Edits to a nanobody against a GDSL-like lipase

The target is a GDSL-like Lipase/Acylhydrolase family protein from Geodermatophilus africanus.

Target sequence: MDAALTGVAERLTTILGALVDAAVRDTEVVVTTYYNPIGSCVLGQRNPAAPRIADVGLEGGSIPGVLTLTAGLNDVIREVAAGTGAQVAELYGELGPGQYIGGEDCLHPNAAGHVRIAELLYATLAH

Starting nanobody, numbered sequentially along the chain: QVQLVESGGGVVQTGDSLMLSCTVSGHTSSIAATGWFRQTPRKQREFVAAIFSLGGGPIYGNSVKGRFTVSRDNAKNMVYLRMNSLKPEDTAVYFCAVVLEVDGNLRIPENYDYWGQGTQVTVSS

In silico complex, binder last:
Amino acid sequence: MDAALTGVAERLTTILGALVDAAVRDTEVVVTTYYNPIGSCVLGQRNPAAPRIADVGLEGGSIPGVLTLTAGLNDVIREVAAGTGAQVAELYGELGPGQYIGGEDCLHPNAAGHVRIAELLYATLAH
Amino acid sequence: QVQLVESGGGVVQTGDSLMLSCTVSGHTSSIAATGWFRQTPRKQREFVAAIFSLGGGPIYGNSVKGRFTVSRDNAKNMVYLRMNSLKPEDTAVYFCAVVLEVDGNLRIPENYDYWGQGTQVTVSS
């Protein structure tokens, strides 16, 4: 595993483990997976490989001659959350092109995107 | 097919330290996490500690936090439990266990796929 992802796994385990251990009865601890906004911003529009590289970083996989990653950031989040007893709200793959700010912003959802995230969080907590 | 053997148990005094080892053999590359549990007669198995194969840091049971440390040596296919500041209440049979896929809370013994036979730790007053 990449040294950066090993560090994320270690720190996330500490944080989520502590939160679950401290949680009072009926309190739930939730962590989200990351969505991929790159296809909706100038970086992805100018370089068609950029969204695919980001997907490999998030979900693992291979781009021949470029990158191979056995486990991505979201795999770390899912595994650590399960093992510590936290729940996962899946955001990866759940936002569409109209739900990102876009343009020069390669990170943030727009207002509709925030509504979608709230819906996904609510669904996770409801069941 | 994974086999687990615990070792390092014994009789010690209150305040002593002891290190347990879990030797893992067979299909070790498929192991996603390793846990330590302990059991006294007539009680359910108590969660002690767990560690991810991903390199994630450990999880500890509340009764052992700050006193016990779990670690692993991937080259030797071994997982260790270092127990410091031992108390009579730590007297138990200690088991190691592994999961092939982490899809549930590692504090719950029913989520584990393979178990060792256990090693006795006795802490005298």

All structures here are modeled, and every effect on binding is a computed estimate that no experiment has tested.

(1) The first mutant, L54→F in CDR2, is predicted to bind worse than the starting design, which serves as the reference. L54 packs against target M1 and E79, whereas the phenylalanine mutant has no reliable placement on the target. The larger, more rigid ring may be hard to accommodate with the loop in its present form. The edit is not kept.

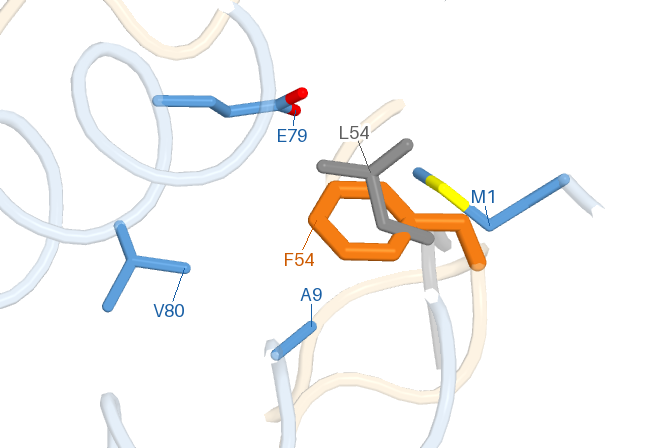
L54→F near target M1, A9, E79 and V80, with the old side chain in gray, the new one in orange and target residues in blue. In every panel, a dashed line is a polar contact in that particular model; a bond that most other predictions lack is treated as absent in the text.

(2) G57→Y, also in CDR2, is expected to enhance affinity. The glycine only grazes target A9, E10 and T13, while the tyrosine packs against helical residues E10, T13 and T14. A broad ring with a polar tip plausibly suits this partly polar surface, enough to offset the loss of packing between binder L54 and target E79. This mutant becomes the reference.

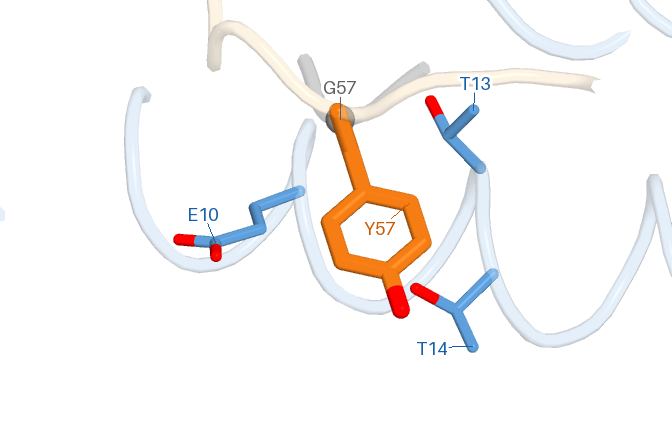
G57→Y with target E10, T13 and T14.

(3) With R107→N in CDR3, the nanobody is predicted to bind far worse. R107 forms a salt bridge with target D21 and hydrogen bonds to the backbone of G17 and T84. Asparagine is neutral and much shorter, so it probably cannot span these sites, and the mutant has no well-defined binding mode. R107 is retained.

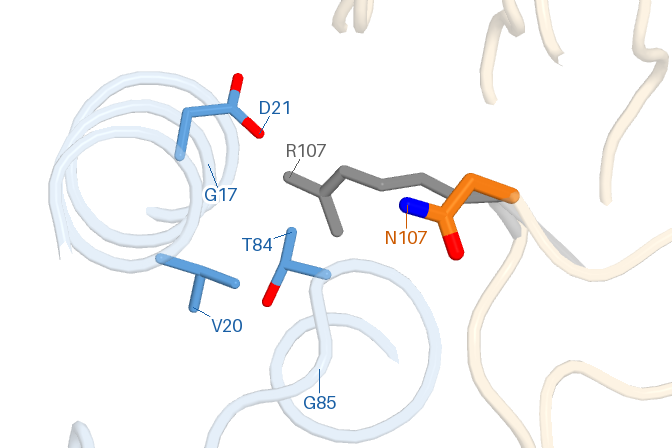
R107→N, overlaid on the reference pose, with target G17, D21 and T84.

(4) Together, G55→V in CDR2 and V102→S and N105→R in CDR3 are expected to reduce affinity sharply. In the reference, G55 lightly touches target T6 and A9, and V102 packs against E79 and A82. N105 lies against target G85 and makes a backbone-to-backbone hydrogen bond with A82. The mutant cannot be docked with any certainty. Added bulk at 55, lost hydrophobic surface at 102 or the new charge at 105 could each contribute, and all are discarded.

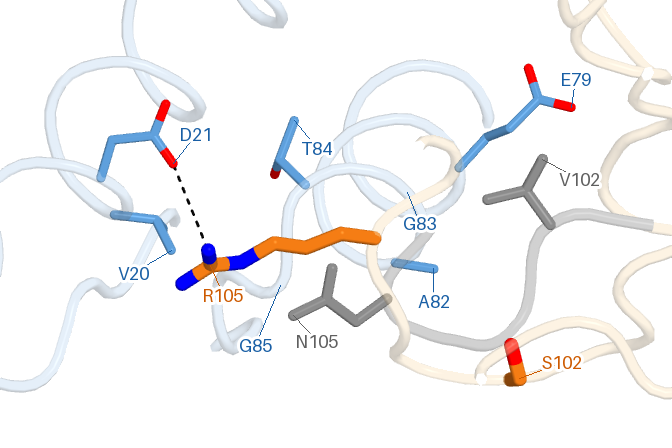
N105→R and V102→S with target E79, A82, G83 and G85.

(5) The single mutant G55→E is predicted to bind much worse. Where glycine sat close to target T6 and A9, glutamate adds both bulk and a negative charge, and no dependable complex emerges. Crowding against the helix or a strained CDR2 backbone is a likely cause, perhaps compounded by the nearby acidic target residue E10. The reference is unchanged.

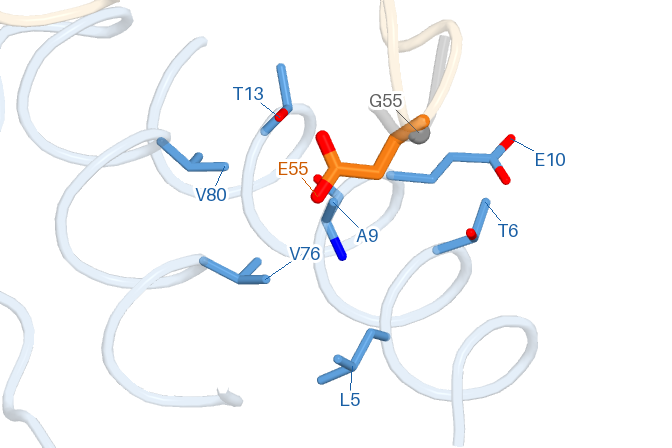
G55→E, overlaid on the reference pose, with target T6, A9 and E10.

(6) A large drop in affinity is expected for F52→L in CDR2. F52 packs against target T13, V80 and G83, bridging separate helical segments. Leucine is also hydrophobic, yet the mutant's position on the target becomes uncertain. This suggests that the site needs the size and flat face of the ring, which can lie close over a residue with no side chain, such as G83. F52 stays.

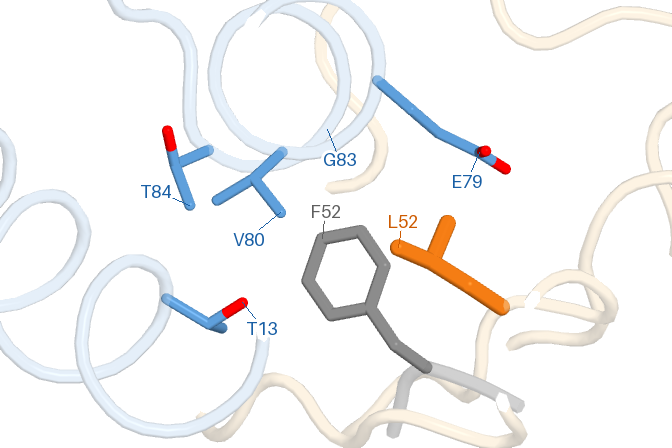
F52→L with target T13, V80 and G83.

(7) G55→L is predicted to bind far worse than the reference. The glycine's slight contact with target T6 and A9 gives way to a model with no settled orientation. Because an uncharged side chain fares as poorly as glutamate, limited space or a need for glycine's backbone freedom is a more plausible explanation than charge. The edit is dropped.

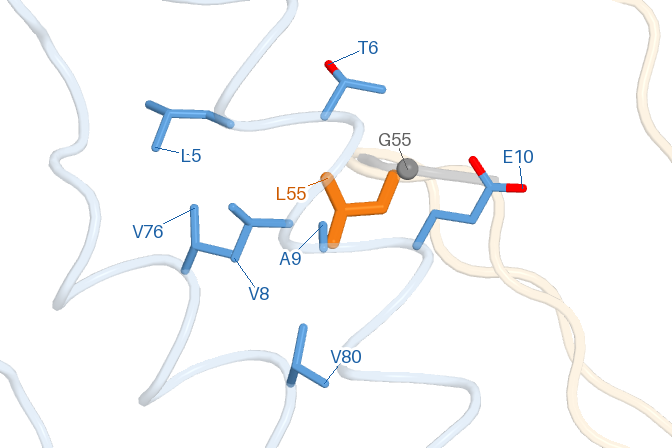
G55→L, overlaid on the reference pose, with target T6, A9 and E10.

(8) The edit F52→Q is expected to reduce affinity greatly. Glutamine puts a flexible, polar side chain where the ring covered target T13, V80 and G83, and no credible bound arrangement remains. An amide is probably a poor match for this largely nonpolar patch, and like leucine it lacks the aromatic surface. Phenylalanine is again retained.

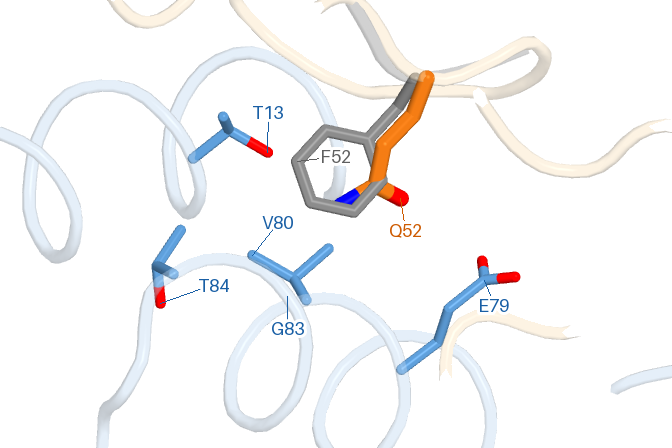
F52→Q, overlaid on the reference pose, with target T13, V80 and G83.

(9) The L54→K mutant is predicted to bind much worse. In the current reference, L54 makes only glancing contact with target A9, V76 and E79. Lysine could in principle pair with E79, but the mutant has no reliable binding mode to support such a bridge. A charge may be unwelcome beside the nonpolar A9 and V76. The edit is not carried forward.

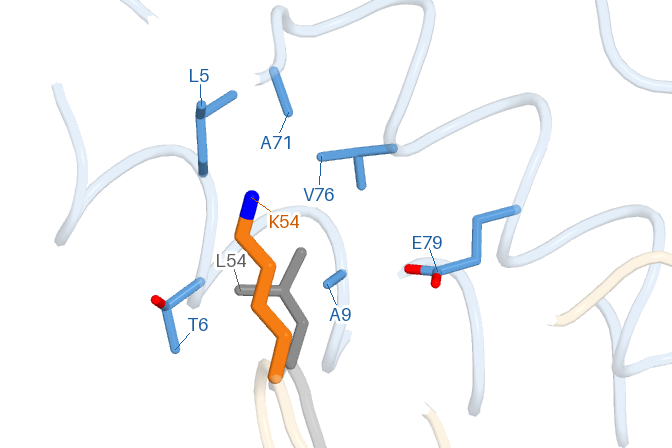
L54→K, overlaid on the reference pose, with target A9, V76 and E79.

(10) For G104→Y in CDR3, the expected result is a steep loss of affinity. G104 only brushes target A82 and G83, and the tyrosine mutant is not placed convincingly. The glycine directly precedes binder N105 and L106, whose backbones hydrogen-bond to those same target residues, so a bulky replacement may distort this part of the loop. G104 is kept.

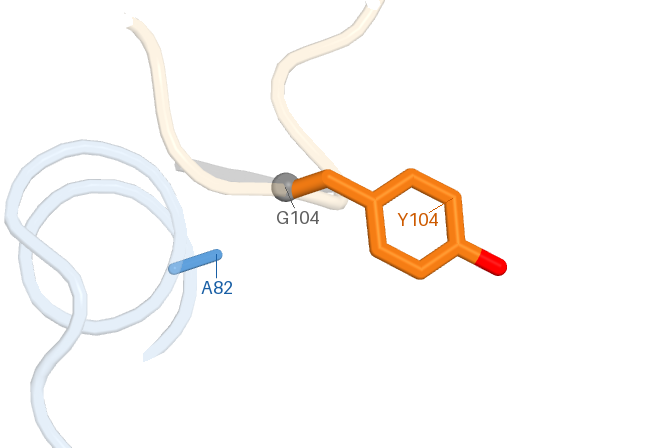
G104→Y, overlaid on the reference pose, with target A82.

(11) A mutant combining the CDR3 edits N105→M, L106→Y and R107→N is predicted to bind far worse. In the reference, the backbones of N105 and L106 pair with those of target A82 and G83, and the two residues pack against G85 and G83, respectively. R107 holds target D21, G17 and T84. The mutant's docking is unresolved. R107→N was highly unfavorable alone and could account for the result, leaving the effects of the other edits unknown. None is kept.

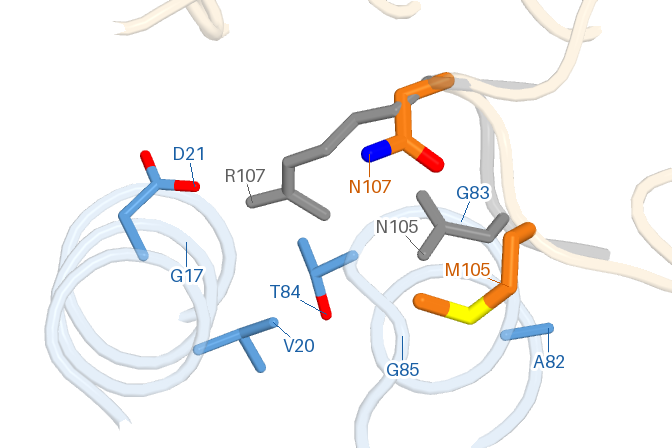
R107→N and N105→M, overlaid on the reference pose, with target G17, D21, A82, T84 and G85.

(12) F52→H, N105→D and L106→K, made together, are expected to reduce affinity severely. They alter both the ring that covers target T13, V80 and G83 and the CDR3 segment bonded to the backbone of A82 and G83. No trustworthy complex results. Histidine is smaller and more polar than phenylalanine, and the other edits bring charges to an uncharged patch, but these effects cannot be separated. The reference stands.

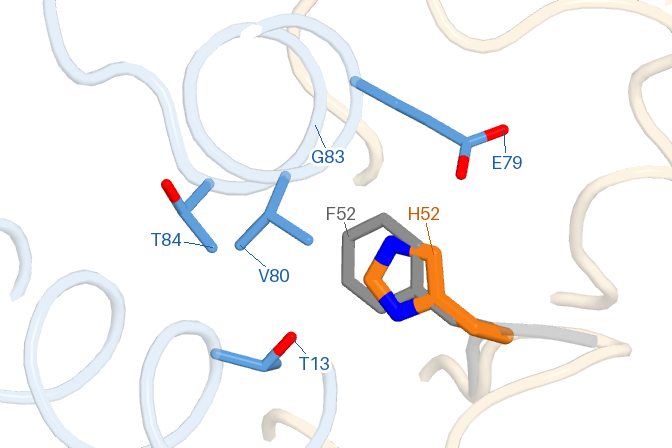
F52→H, overlaid on the reference pose, with target T13, V80 and G83.

(13) With G104→P, the nanobody is predicted to bind much worse. The light contact of glycine with target A82 and G83 is replaced by an ill-defined interface. Proline restricts the backbone, and tyrosine was also unfavorable here, which suggests that CDR3 relies on glycine's flexibility or small size to approach the end of the target helix. The edit is discarded.

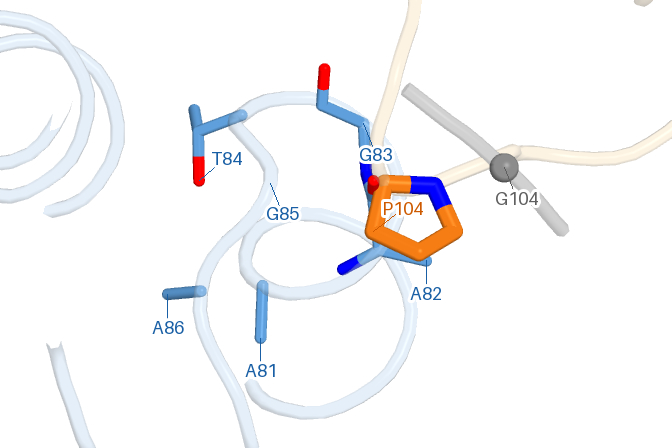
G104→P, overlaid on the reference pose, with target A82, G83 and G85.

(14) L54→F, now made in the presence of Y57, is expected to enhance affinity. Leucine only skimmed target A9, V76 and E79, whereas phenylalanine packs against A9, E10 and V80. In exchange, binder Y57 loses its packing on target E10 and T13, and R107 loses its hydrogen bond to G17. The same edit was unfavorable in mutant 1, and the backgrounds differ only at position 57, so the ring's fit seems to depend on how the rest of CDR2 sits. This mutant is the new reference.

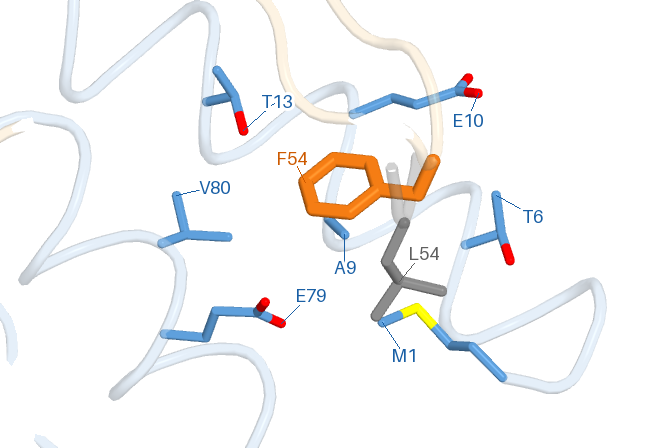
L54→F with target A9, E10, E79 and V80.

(15) The CDR2 mutant P58→T is predicted to bind far worse. Neither proline nor threonine makes a lasting contact with the target. Elsewhere, binder Y57 regains its packing on target E10 and T13, while F54 loses contact with V80. Removing proline may reshape the loop in this background, but the contacts do not explain so large an effect. The reference keeps P58.

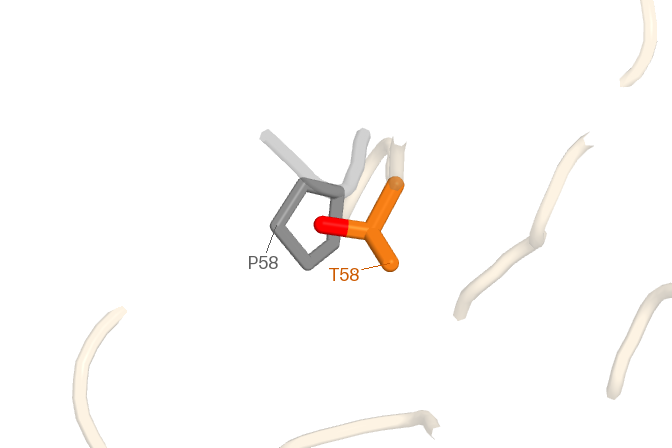
P58→T, with no target residue close enough to be drawn.

(16) A marked fall in affinity is expected when the CDR2 edits F52→M, G56→R and I59→H are combined. In the reference, F52 packs against target T13, E79, V80 and G83, G56 grazes E10, and I59 rests on T84. The mutant has no consistent placement. Loss of the phenyl ring would fit the earlier results at position 52, although this mutant does not isolate it. All three edits are dropped.

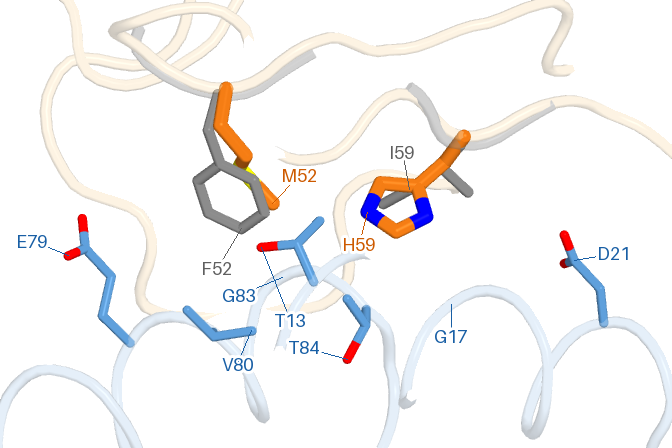
F52→M and I59→H, overlaid on the reference pose, with target T13, V80, G83 and T84.

(17) The mutant carrying Y57→G, P58→T and V102→I is predicted to bind far better. Y57 had been making only marginal contact with target E10, T13 and T14; the restored glycine lightly touches E10 and T13, and T58 just reaches T13. In CDR3, V102 packed against target E79 alone, and the larger I102 also covers A82. Binder F52 gains packing on target T84 as I59 loses it, and F54 leaves V80 and gains L5 and T6. These shifts suggest that CDR2 settles differently, which may be why T58 is accommodated here but was unfavorable beside Y57. No single edit can be credited, and all pass into the new reference.

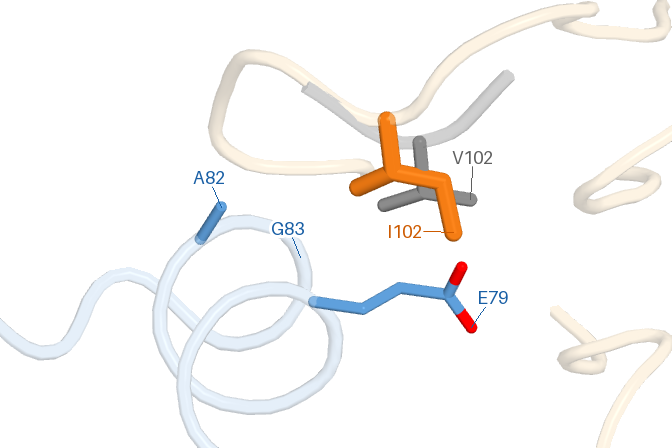
V102→I with target E79, A82 and G83.

(18) G55→N is expected to reduce affinity substantially. Glycine only brushes target T6, A9 and E10, while asparagine packs against A9, and binder R107 gains contact with target V20. However, binder F54 loses its packing on L5 and T6, and F52 loses T84. The side chain appears to gain its own contact by displacing the neighboring rings, consistent with the other edits at position 55. It is not kept.

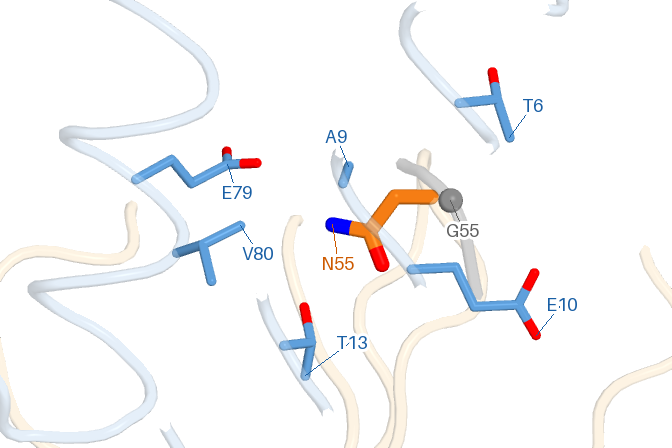
G55→N with target T6, A9 and E10.

The best design overall is mutant 17, which is predicted to bind far better than the starting nanobody. It differs from the start by L54→F, P58→T and V102→I, with position 57 back at glycine.

Final sequence: QVQLVESGGGVVQTGDSLMLSCTVSGHTSSIAATGWFRQTPRKQREFVAAIFSFGGGTIYGNSVKGRFTVSRDNAKNMVYLRMNSLKPEDTAVYFCAVVLEIDGNLRIPENYDYWGQGTQVTVSS

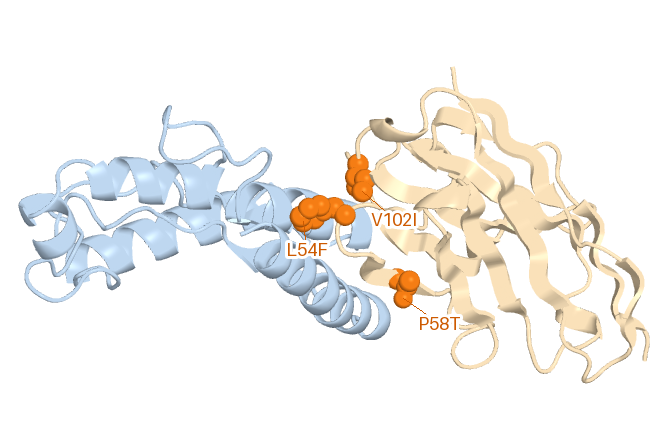
The whole final complex, with the target in pale blue, the nanobody in pale orange and the side chains that differ from the start as orange spheres.

Against this target, the predictions favor aromatic packing on a helical surface, combined with polar anchors. In CDR2, position 52 calls for phenylalanine over target T13, V80, G83 and T84. Phenylalanine at 54 covers target L5, T6, A9 and V76, although its benefit depends on the surrounding loop. In CDR3, a branched hydrophobic residue at 102, isoleucine in the best design, lies against target E79 and A82, and the backbones of N105 and L106 hydrogen-bond to A82 and G83. Position 107 favors the long, positive arginine, which pairs with target D21 and reaches the backbone of G17 and T84. Framework K65, never edited, also forms a salt bridge with D21.

The predictions argue against replacing F52 with smaller or more polar residues, putting lysine at 54, or exchanging R107 for a short, neutral side chain. They also favor keeping glycine at binder positions 55 and 104, where light contact seems to reflect close approach or loop geometry rather than room to fill. Edits at 54, 57 and 58 are best judged together, since the same substitution in this loop can raise or lower predicted affinity, or be tolerated, depending on its neighbors.